Researcher: The target is Trafficking protein particle complex subunit 2-like protein, from the PX clade.

Target sequence: MIVCIAIIGRQNEPLFLRTYTDAEGEEEEDANLRLHNIVHSSLDVVGERKVGRKGASGAADVSTDMFLGHLCPIDEYRVYGYMTSTRLKLLAVLEDVNDIREPELKRVFSTVHNFYVNYLRNPFSPLAKPVDSAKFRLSVDRQINDYNS

Starting minibinder: SRAARLRRELEILAREFEGVATPRERSALAWLVRAFRRYPSSPKALDAQWAQLERLKRVLRERRRERRRAQ

Predicted starting complex, target first:
């Protein structure tokens, strides 16, 4: 299951972060803060992955796209990454299970990225600022809930 | 409210240090602002964030002082 999805700006600032856990009340805030910290900590791995991938085999890889794949294990989770040519980063935190379907996860990243691009085309959407749109949030929630169903 | 006042103070600090903070330090401040804004009812869970904020404030104030002396 995807338990967290995040969109991170070029300067590693948080633009959007949603959690999908069963916790409620005070336990919900503690679980969400824990996932918040996992996402923040994973950004160092994204930076390392970019440098290593470009130097080692950056040319001629037909499957080289925005999907970074598995970045790191943290606690009982796995973190997956996706980075655009503009250095926008998407992170997904998943439960650590052996049957994670990467093609479906790649589609989730592509779809959420498209939602974000459409959100930015709105002339009233502020650039480089946290997302403030219920329509965007509900679209992401639907996509994540479809993946988790 | 106390939480709203804290958020405003953190945003002012982020602007105050923009010219002296490294990209990594600016990112850390943005994540702290988000944590205090989104999780205000978890004071025990935020102890690490409070400690990080105090460390950043000390480092950034000293760096600003050093730049003033070099000018």
């Amino acid at each position: 299951m995807i338990v967290c999805i995040a969109i991170i700006g070029r300067q590693n600032e948080p633009l959007f972060l949603r959690t999908y856990t069963d916790a409620e009340g005070e336990e919900e805030e503690d679980a969400n803060l824990r996932l918040h910290n996992i996402v923040h900590s994973s950004l160092d791995v994204v930076g390392e992955r970019k440098v290593g991938r470009k130097g080692a085999s950056g040319a001629a890889d037909v499957s080289t796209d925005m999907f970074l794949g598995h970045l790191c294990p943290i606690d009982e989770y796995r973190v997956y990454g996706y980075m655009t040519s503009t250095r926008l980063k998407l992170l997904a935190v998943l439960e650590d299970v052996n049957d994670i379907r990467e093609p479906e996860l790649k589609r989730v990243f592509s779809t959420v990225h498209n939602f974000y691009v459409n959100y930015l085309r709105n002339p009233f959407s502020p650039l480089a600022k946290p997302v403030d749109s219920a329509k965007f949030r509900l679209s992401v929630d639907r996509q994540i809930n479809d993946y988790n169903s | 409210s106390r939480a709203a006042r804290l958020r405003r103070e953190l945003e002012i600090l982020a602007r105050e240090f923009e010219g002296v903070a490294t990209p990594r330090e600016r990112s850390a401040l943005a994540w702290l602002v988000r944590a205090f804004r989104r999780y205000p009812s978890s004071p025990k869970a935020l102890d690490a964030q409070w400690a990080q904020l105090e460390r950043l404030k000390r480092v950034l104030r000293e760096r600003r002082r050093e730049r003033r002396r070099a000018q």

Modeller: All structures and binding effects discussed here are computed predictions, not experimental measurements.

Researcher: With the starting design as the reference, what does A35T/R38L/Y39F/P40A do?

Modeller: Predicted binding is greatly reduced. In the reference, binder Ala35 in helix 2 rests on target His36, while Tyr39 in the following loop lies against target Glu29, Asn32, Leu33 and His36 and hydrogen-bonds to the Asn32 backbone. Phenylalanine lacks tyrosine's hydroxyl, and threonine may crowd the histidine, but the candidate has no reliable pose, so no single edit can be blamed.

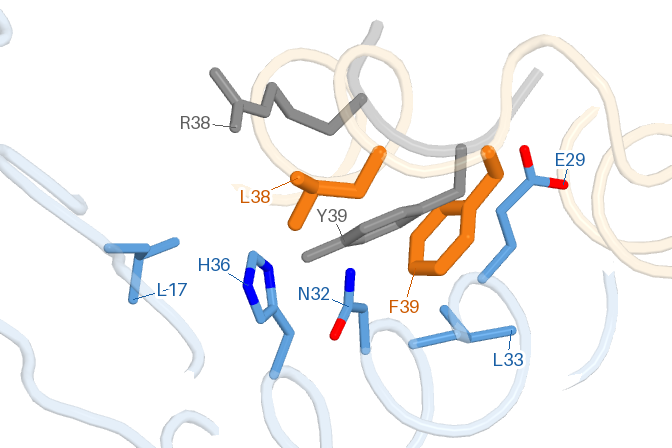
Binder edits Y39F/R38L, with old side chains in gray, new ones in orange, and target Leu17, Glu29, Asn32, Leu33 and His36 in blue. The close-ups each come from a single predicted structure, whose polar contacts are dashed; some don't hold up in repeat predictions, and the text doesn't count them.

Researcher: What about R34L/L46D?

Modeller: This candidate is a poorer predicted binder. Leu34 in binder helix 2 keeps arginine's packing against target Pro14, Leu17 and His36, but loses its hydrogen bonds to His36 and the Leu17 backbone. In binder helix 3, Asp46 gives up leucine's hydrophobic contact with target Leu33. The salt bridge from binder Arg24 to target Asp44 also goes. Either edit could be responsible.

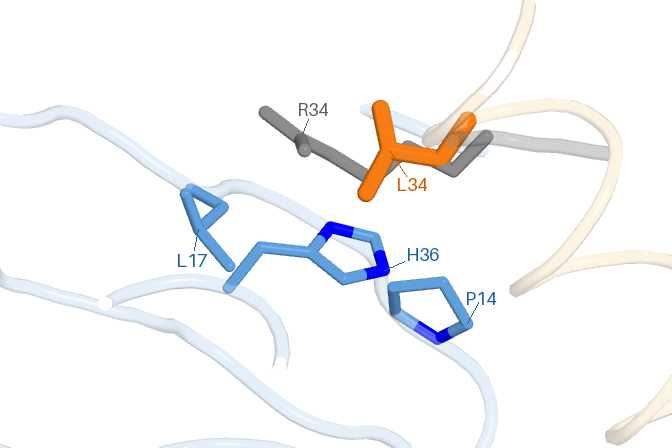
Binder edit R34L beside target Pro14, Leu17 and His36.

Researcher: How does R34F fare?

Modeller: Predicted binding is improved, and this becomes the reference. Binder Phe34 also forgoes arginine's hydrogen bonds, but extends the packing from target Pro14, Leu17 and His36 to Phe16 and Pro130. An aromatic ring probably suits this largely nonpolar patch. Binder Arg38 also gains a hydrogen bond to the target's Leu17 backbone, although binder Tyr39 loses some contacts.

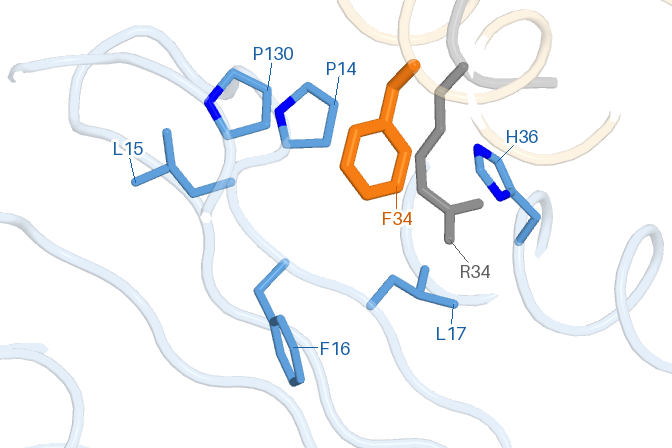
Binder edit R34F among target Pro14, Phe16, Leu17, His36 and Pro130.

Researcher: And A28L/W31K?

Modeller: That brings a large predicted loss. Binder Trp31, in helix 2, normally nestles among target Ile8, Pro14, Leu17, His36, Val39, His40 and Leu43 and hydrogen-bonds to the Asn12 backbone, whereas binder Ala28 only grazes target His40. The candidate cannot be placed with confidence. A charged, flexible lysine in that mostly hydrophobic pocket is the likelier cause, though the edits are not separated.

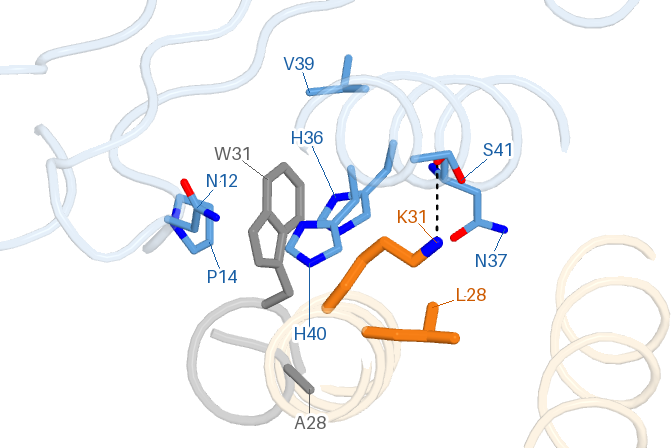
Binder edits W31K/A28L near target Asn12, Pro14, His36, Val39 and His40.

Researcher: What happens with W31Y/A35R/R38E/K44E?

Modeller: It underperforms badly in silico, with no dependable pose. On the binder, Tyr31 offers a smaller ring to the tryptophan pocket, and Arg35 adds bulk where alanine meets target His36. Glu38 replaces the arginine that bonds to target Leu17, and Glu44 puts a negative charge where lysine pairs with target Asp30. Any of these could contribute.

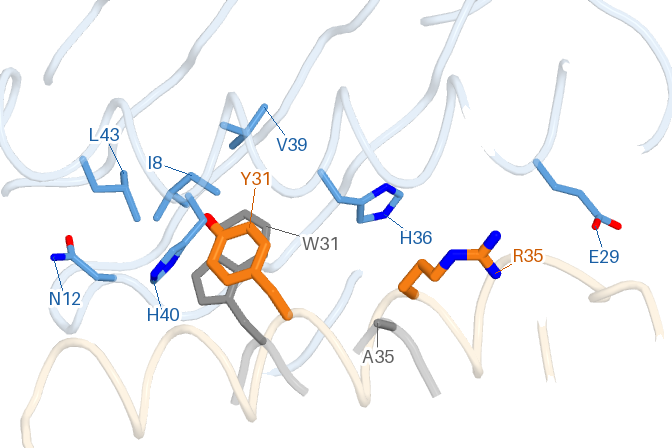
Binder edits W31Y/A35R with target Ile8, Asn12, His36, Val39, His40 and Leu43.

Researcher: How does F34H/Y39D compare?

Modeller: The modelled interface deteriorates sharply. Binder His34 touches target Pro14 and hydrogen-bonds to His36, but no longer covers Phe16, Leu17 or Pro130. Binder Asp39 loses tyrosine's contact with target Asn32 and sits near the similarly charged target Glu29. Lost packing and charge repulsion plausibly both matter.

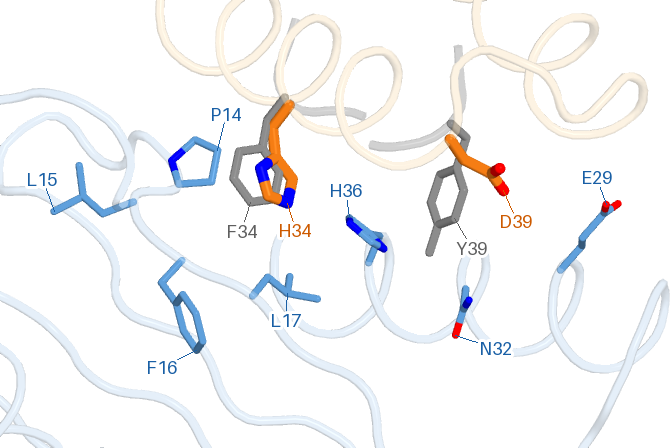
Binder edits F34H/Y39D with target Pro14, Phe16, Leu17, Glu29, Asn32 and His36.

Researcher: What comes of A35G/A48Q?

Modeller: It is a better predicted binder, and both edits join R34F in the reference. Gln48 in binder helix 3 reaches target Asn37 with a hydrogen bond, where alanine has no lasting contact. Binder Gly35 only brushes target His36, but binder Tyr39 regains its packing on that histidine and its bond to the target's Asn32 backbone, and binder Arg38 settles against target Leu17. Glycine may make room for its neighbours, though the credit cannot be divided.

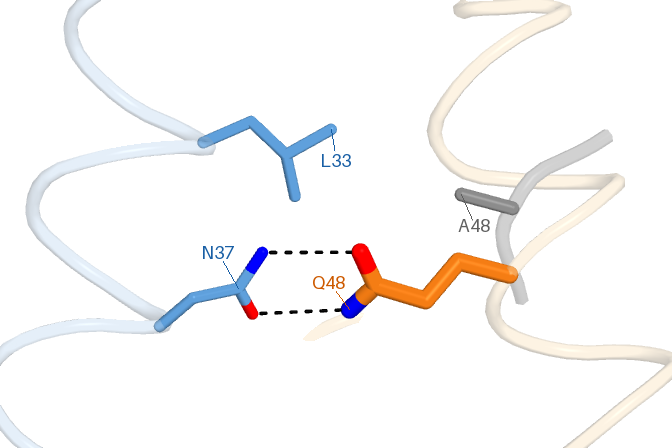
Binder edit A48Q beside target Leu33 and Asn37.

Researcher: What does A45S do?

Modeller: It causes a large predicted loss. Ala45 in binder helix 3 sits against target Leu33, which serine hardly reaches. Binder Arg38 loses its packing on target Leu17, and binder Tyr39 and Gln48 lose their hydrogen bonds to target Asn32 and Asn37. In this setting, the hydroxyl seems to disturb a nonpolar contact without finding a partner.

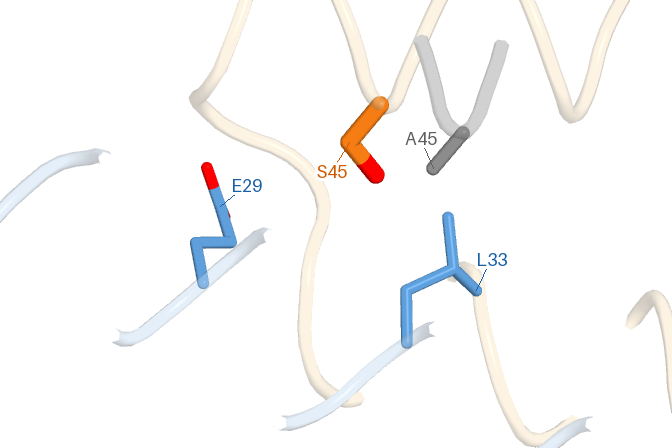
Binder edit A45S beside target Glu29 and Leu33.

Researcher: And the candidate with A30N/F34L?

Modeller: It is a much poorer predicted binder. Asn30 in binder helix 2 keeps alanine's contact with target Glu13 and adds Pro14. Binder Leu34, however, meets only target Pro14 and His36, leaving Phe16, Leu17 and Pro130 without the ring's contact. Leucine appears too small for this patch, although the asparagine may share the blame.

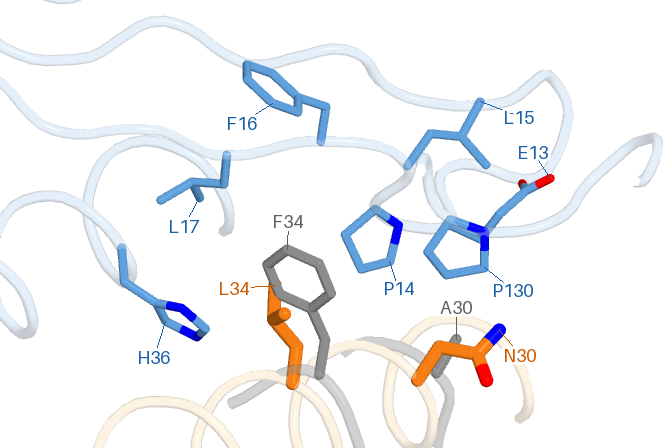
Binder edits F34L/A30N with target Glu13, Pro14, Phe16, Leu17, His36 and Pro130.

Researcher: What is predicted for Y39R/A45E?

Modeller: Predicted binding is strongly reduced. Binder Arg39 merely skims target Asn32, losing tyrosine's hydrogen bond there and its packing on Leu33 and His36. Binder Glu45 still touches target Leu33, but brings a negative charge close to target Glu29. Both changes look unfavorable along this target helix.

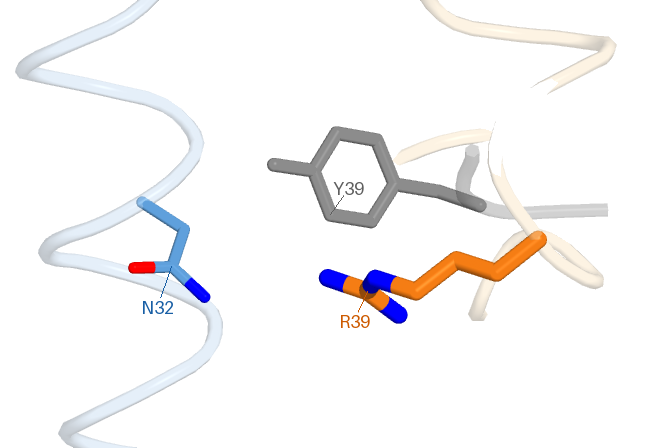
Binder edit Y39R near target Asn32, with the old binder laid onto the new pose.

Researcher: How about R26Y?

Modeller: Predicted binding is essentially unchanged, so the edit is not kept. Arg26 in binder helix 2 scarcely meets target Gln11, while tyrosine lies against Gln11 and Glu13. Extra contact with these polar loop residues apparently adds little.

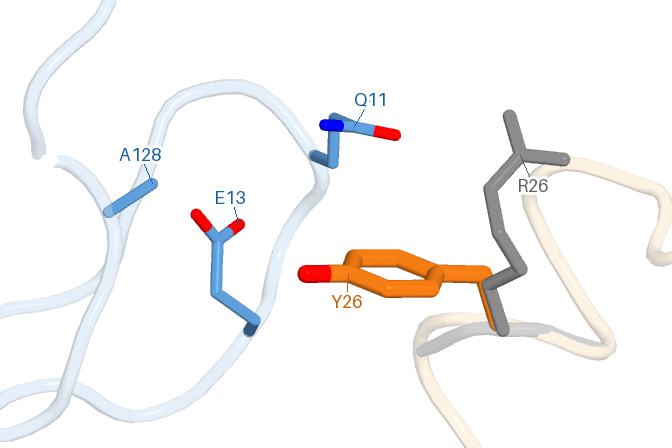
Binder edit R26Y near target Gln11, Glu13 and Ala128.

Researcher: What follows from S42T?

Modeller: It underperforms in silico. Thr42 in the binder's loop touches target Glu29, as serine does, so the local contact does not explain the result. The added methyl may shift the binder: its Ala30 leaves target Glu13, its Ala45 leaves target Leu33, and its Lys44 loses the salt bridge to target Asp30.

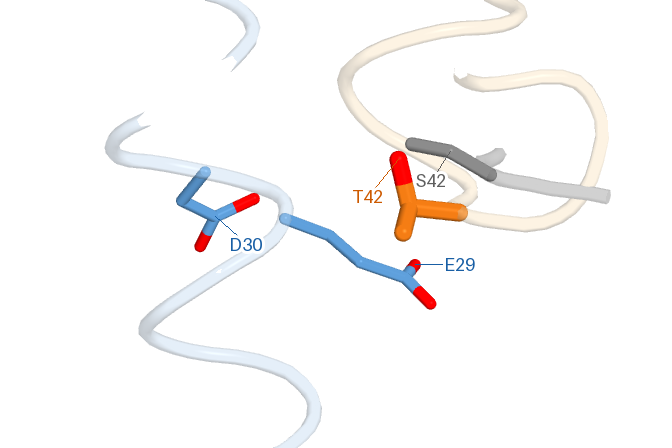
Binder edit S42T beside target Glu29 and Asp30.

Researcher: And R38H?

Modeller: The modelled interface deteriorates markedly. Arg38 in binder helix 2 lies against target Leu17 and hydrogen-bonds to its backbone, whereas histidine makes no persistent target contact. It is probably too short to span the gap. The salt bridge between binder Lys44 and target Asp30 disappears too, and new hydrogen bonds from the binder's loop to target Glu29 do not compensate.

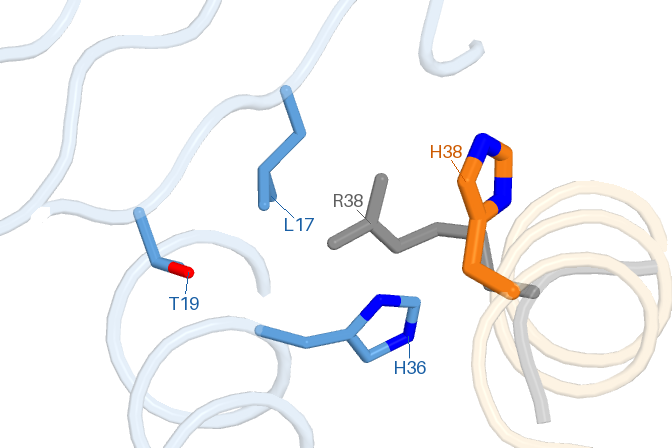
Binder edit R38H with target Leu17, Thr19 and His36.

Researcher: How does S27N/F34W/K44A/Q48N fare?

Modeller: This is a far poorer predicted binder, and its placement is uncertain. In the reference, binder Ser27 bonds to the target's Asn12 backbone, which asparagine could alter. Binder Trp34 may be too bulky for the phenylalanine site, Ala44 cannot form a salt bridge with target Asp30, and binder Asn48 may fall short of target Asn37. These possibilities cannot be told apart.

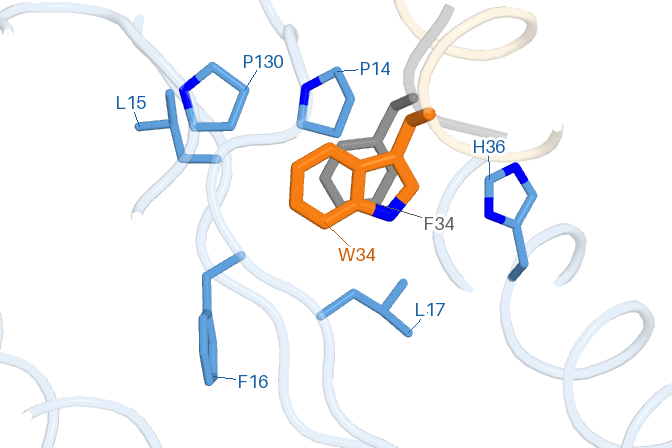
Binder edit F34W among target Pro14, Phe16, Leu17, His36 and Pro130.

Researcher: What about P40S/A45S/Q49L/R67A?

Modeller: It outperforms the reference in silico and replaces it. Binder Ser45 now hydrogen-bonds to target Asp30 through both backbone and side chain. Leu49 in binder helix 3 covers target Leu33, where glutamine has no stable contact. Binder Ser40 only grazes target Glu29, and binder position 67 makes no lasting contact either way. The predicted gain comes despite losing the binder's Lys44 salt bridge and its Tyr39 and Gln48 hydrogen bonds.

Since A45S alone is a large predicted loss, context matters. Leucine may take over the hydrophobic contact and free serine to serve a polar role, but no candidate isolates that pairing.

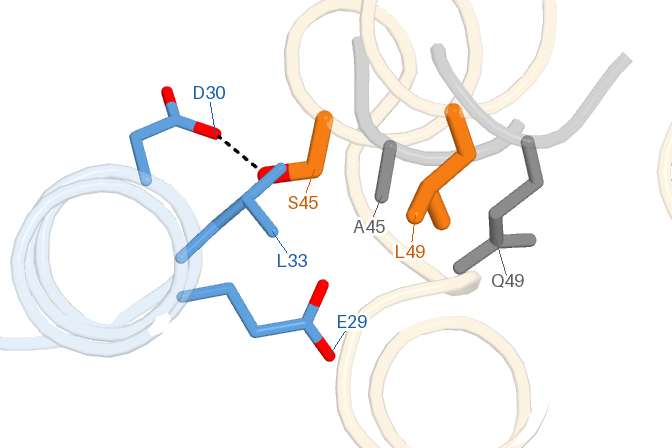
Binder edits A45S/Q49L beside target Glu29, Asp30 and Leu33.

Researcher: What happens with L49F/Q52N?

Modeller: Predicted binding is reduced. Binder Phe49 still meets target Leu33, so the larger ring finds no new partner. Further along binder helix 3, Asn52 loses glutamine's hydrogen bond to target Asn37, probably for lack of reach. Binder Phe34 also slips off target His36. Either edit might account for the loss.

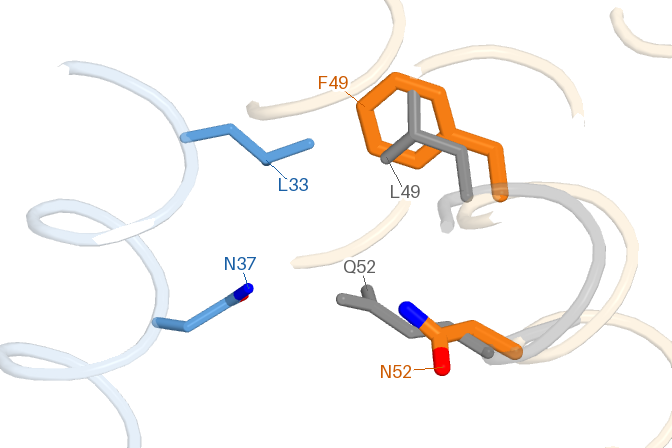
Binder edits L49F/Q52N beside target Leu33 and Asn37.

Researcher: And A28F/R38K/Y39W/S42P?

Modeller: The predicted loss is large, and no trustworthy pose emerges. Binder Ser42 in the reference touches target Glu26 and hydrogen-bonds to Glu29 through its backbone and to Asp30 through its side chain. Proline has neither a backbone NH nor a hydroxyl. Binder Lys38 may not reproduce arginine's bond to target Leu17, while binder Phe28 and Trp39 add bulk beside the target helix. The cause remains unresolved.

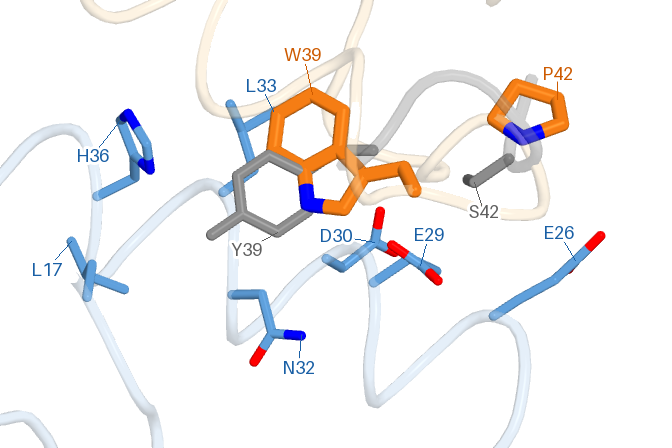
Binder edits Y39W/S42P with target Glu26, Glu29, Asp30, Asn32, Leu33 and His36.

Researcher: How does S27N/S45A compare?

Modeller: The modelled interface deteriorates. Asn27 in binder helix 2 keeps serine's contacts with target Asn12 and adds hydrogen bonds to His40 and the Gln11 backbone. However, restoring binder Ala45 removes the side-chain bond to target Asp30, leaving the backbone bond, and binder Trp31 loses contact with target Leu17. Those losses may outweigh the new bonds, though neither edit is isolated here.

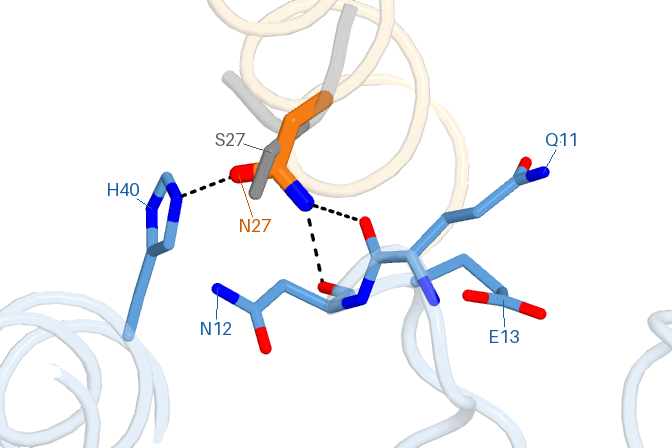
Binder edit S27N near target Gln11, Asn12, Glu13 and His40.

Researcher: Which design is best overall?

Modeller: The one carrying R34F/A35G/P40S/A45S/A48Q/Q49L/R67A. It is a far better predicted binder than the start, with a confidently modelled interface.

Final sequence: SRAARLRRELEILAREFEGVATPRERSALAWLVFGFRRYSSSPKSLDQLWAQLERLKRVLRERRREARRAQ

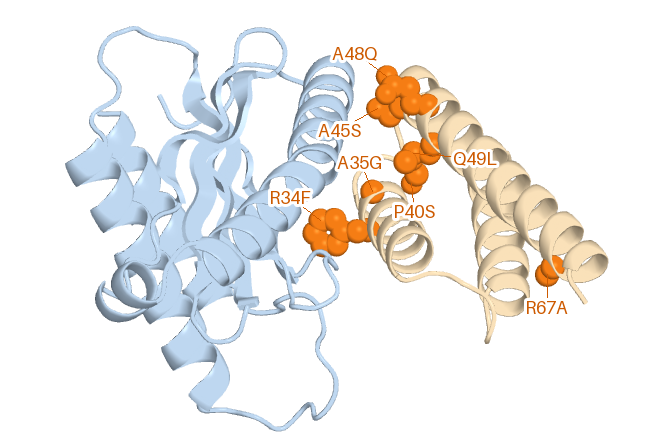
The whole final complex, with the target in pale blue, the binder in pale orange and side chains that differ from the start as orange spheres.

Researcher: What does this target want from a binder?

Modeller: The predictions favor aromatic anchors on binder helix 2: Trp31 in the pocket lined by target Ile8, Pro14, Val39 and Leu43, and binder Phe34 across target Pro14, Phe16, Leu17 and Pro130. They also favor the long reach of binder Arg38 to the target's Leu17 backbone. Single edits support the choices at binder positions 34 and 38, while the case for Trp31 rests on its contacts and on combined edits. Nearby, binder Ser27 bonds to target Asn12, and binder Arg24, never edited, pairs with target Asp44.

Along the target helix, the favored design keeps binder position 35 small and lays binder Tyr39 against target Asn32, Leu33 and His36. Small hydrogen-bond donors, binder Ser41, Ser42 and Ser45, meet the target's acidic Glu29 and Asp30, although Ser45 is favored only in the combination that includes Leu49. That leucine and binder Gln48 cover target Leu33, and binder Gln52 reaches target Asn37.

The predictions disfavor candidates that replace the aromatic anchors, put acidic side chains near target Glu29 or Asp30, shorten binder residues 38 or 52, or place threonine or proline at binder position 42. Added contacts around the target's Gln11 to Glu13 loop bring no predicted gain in the candidates with binder Tyr26 or Asn27.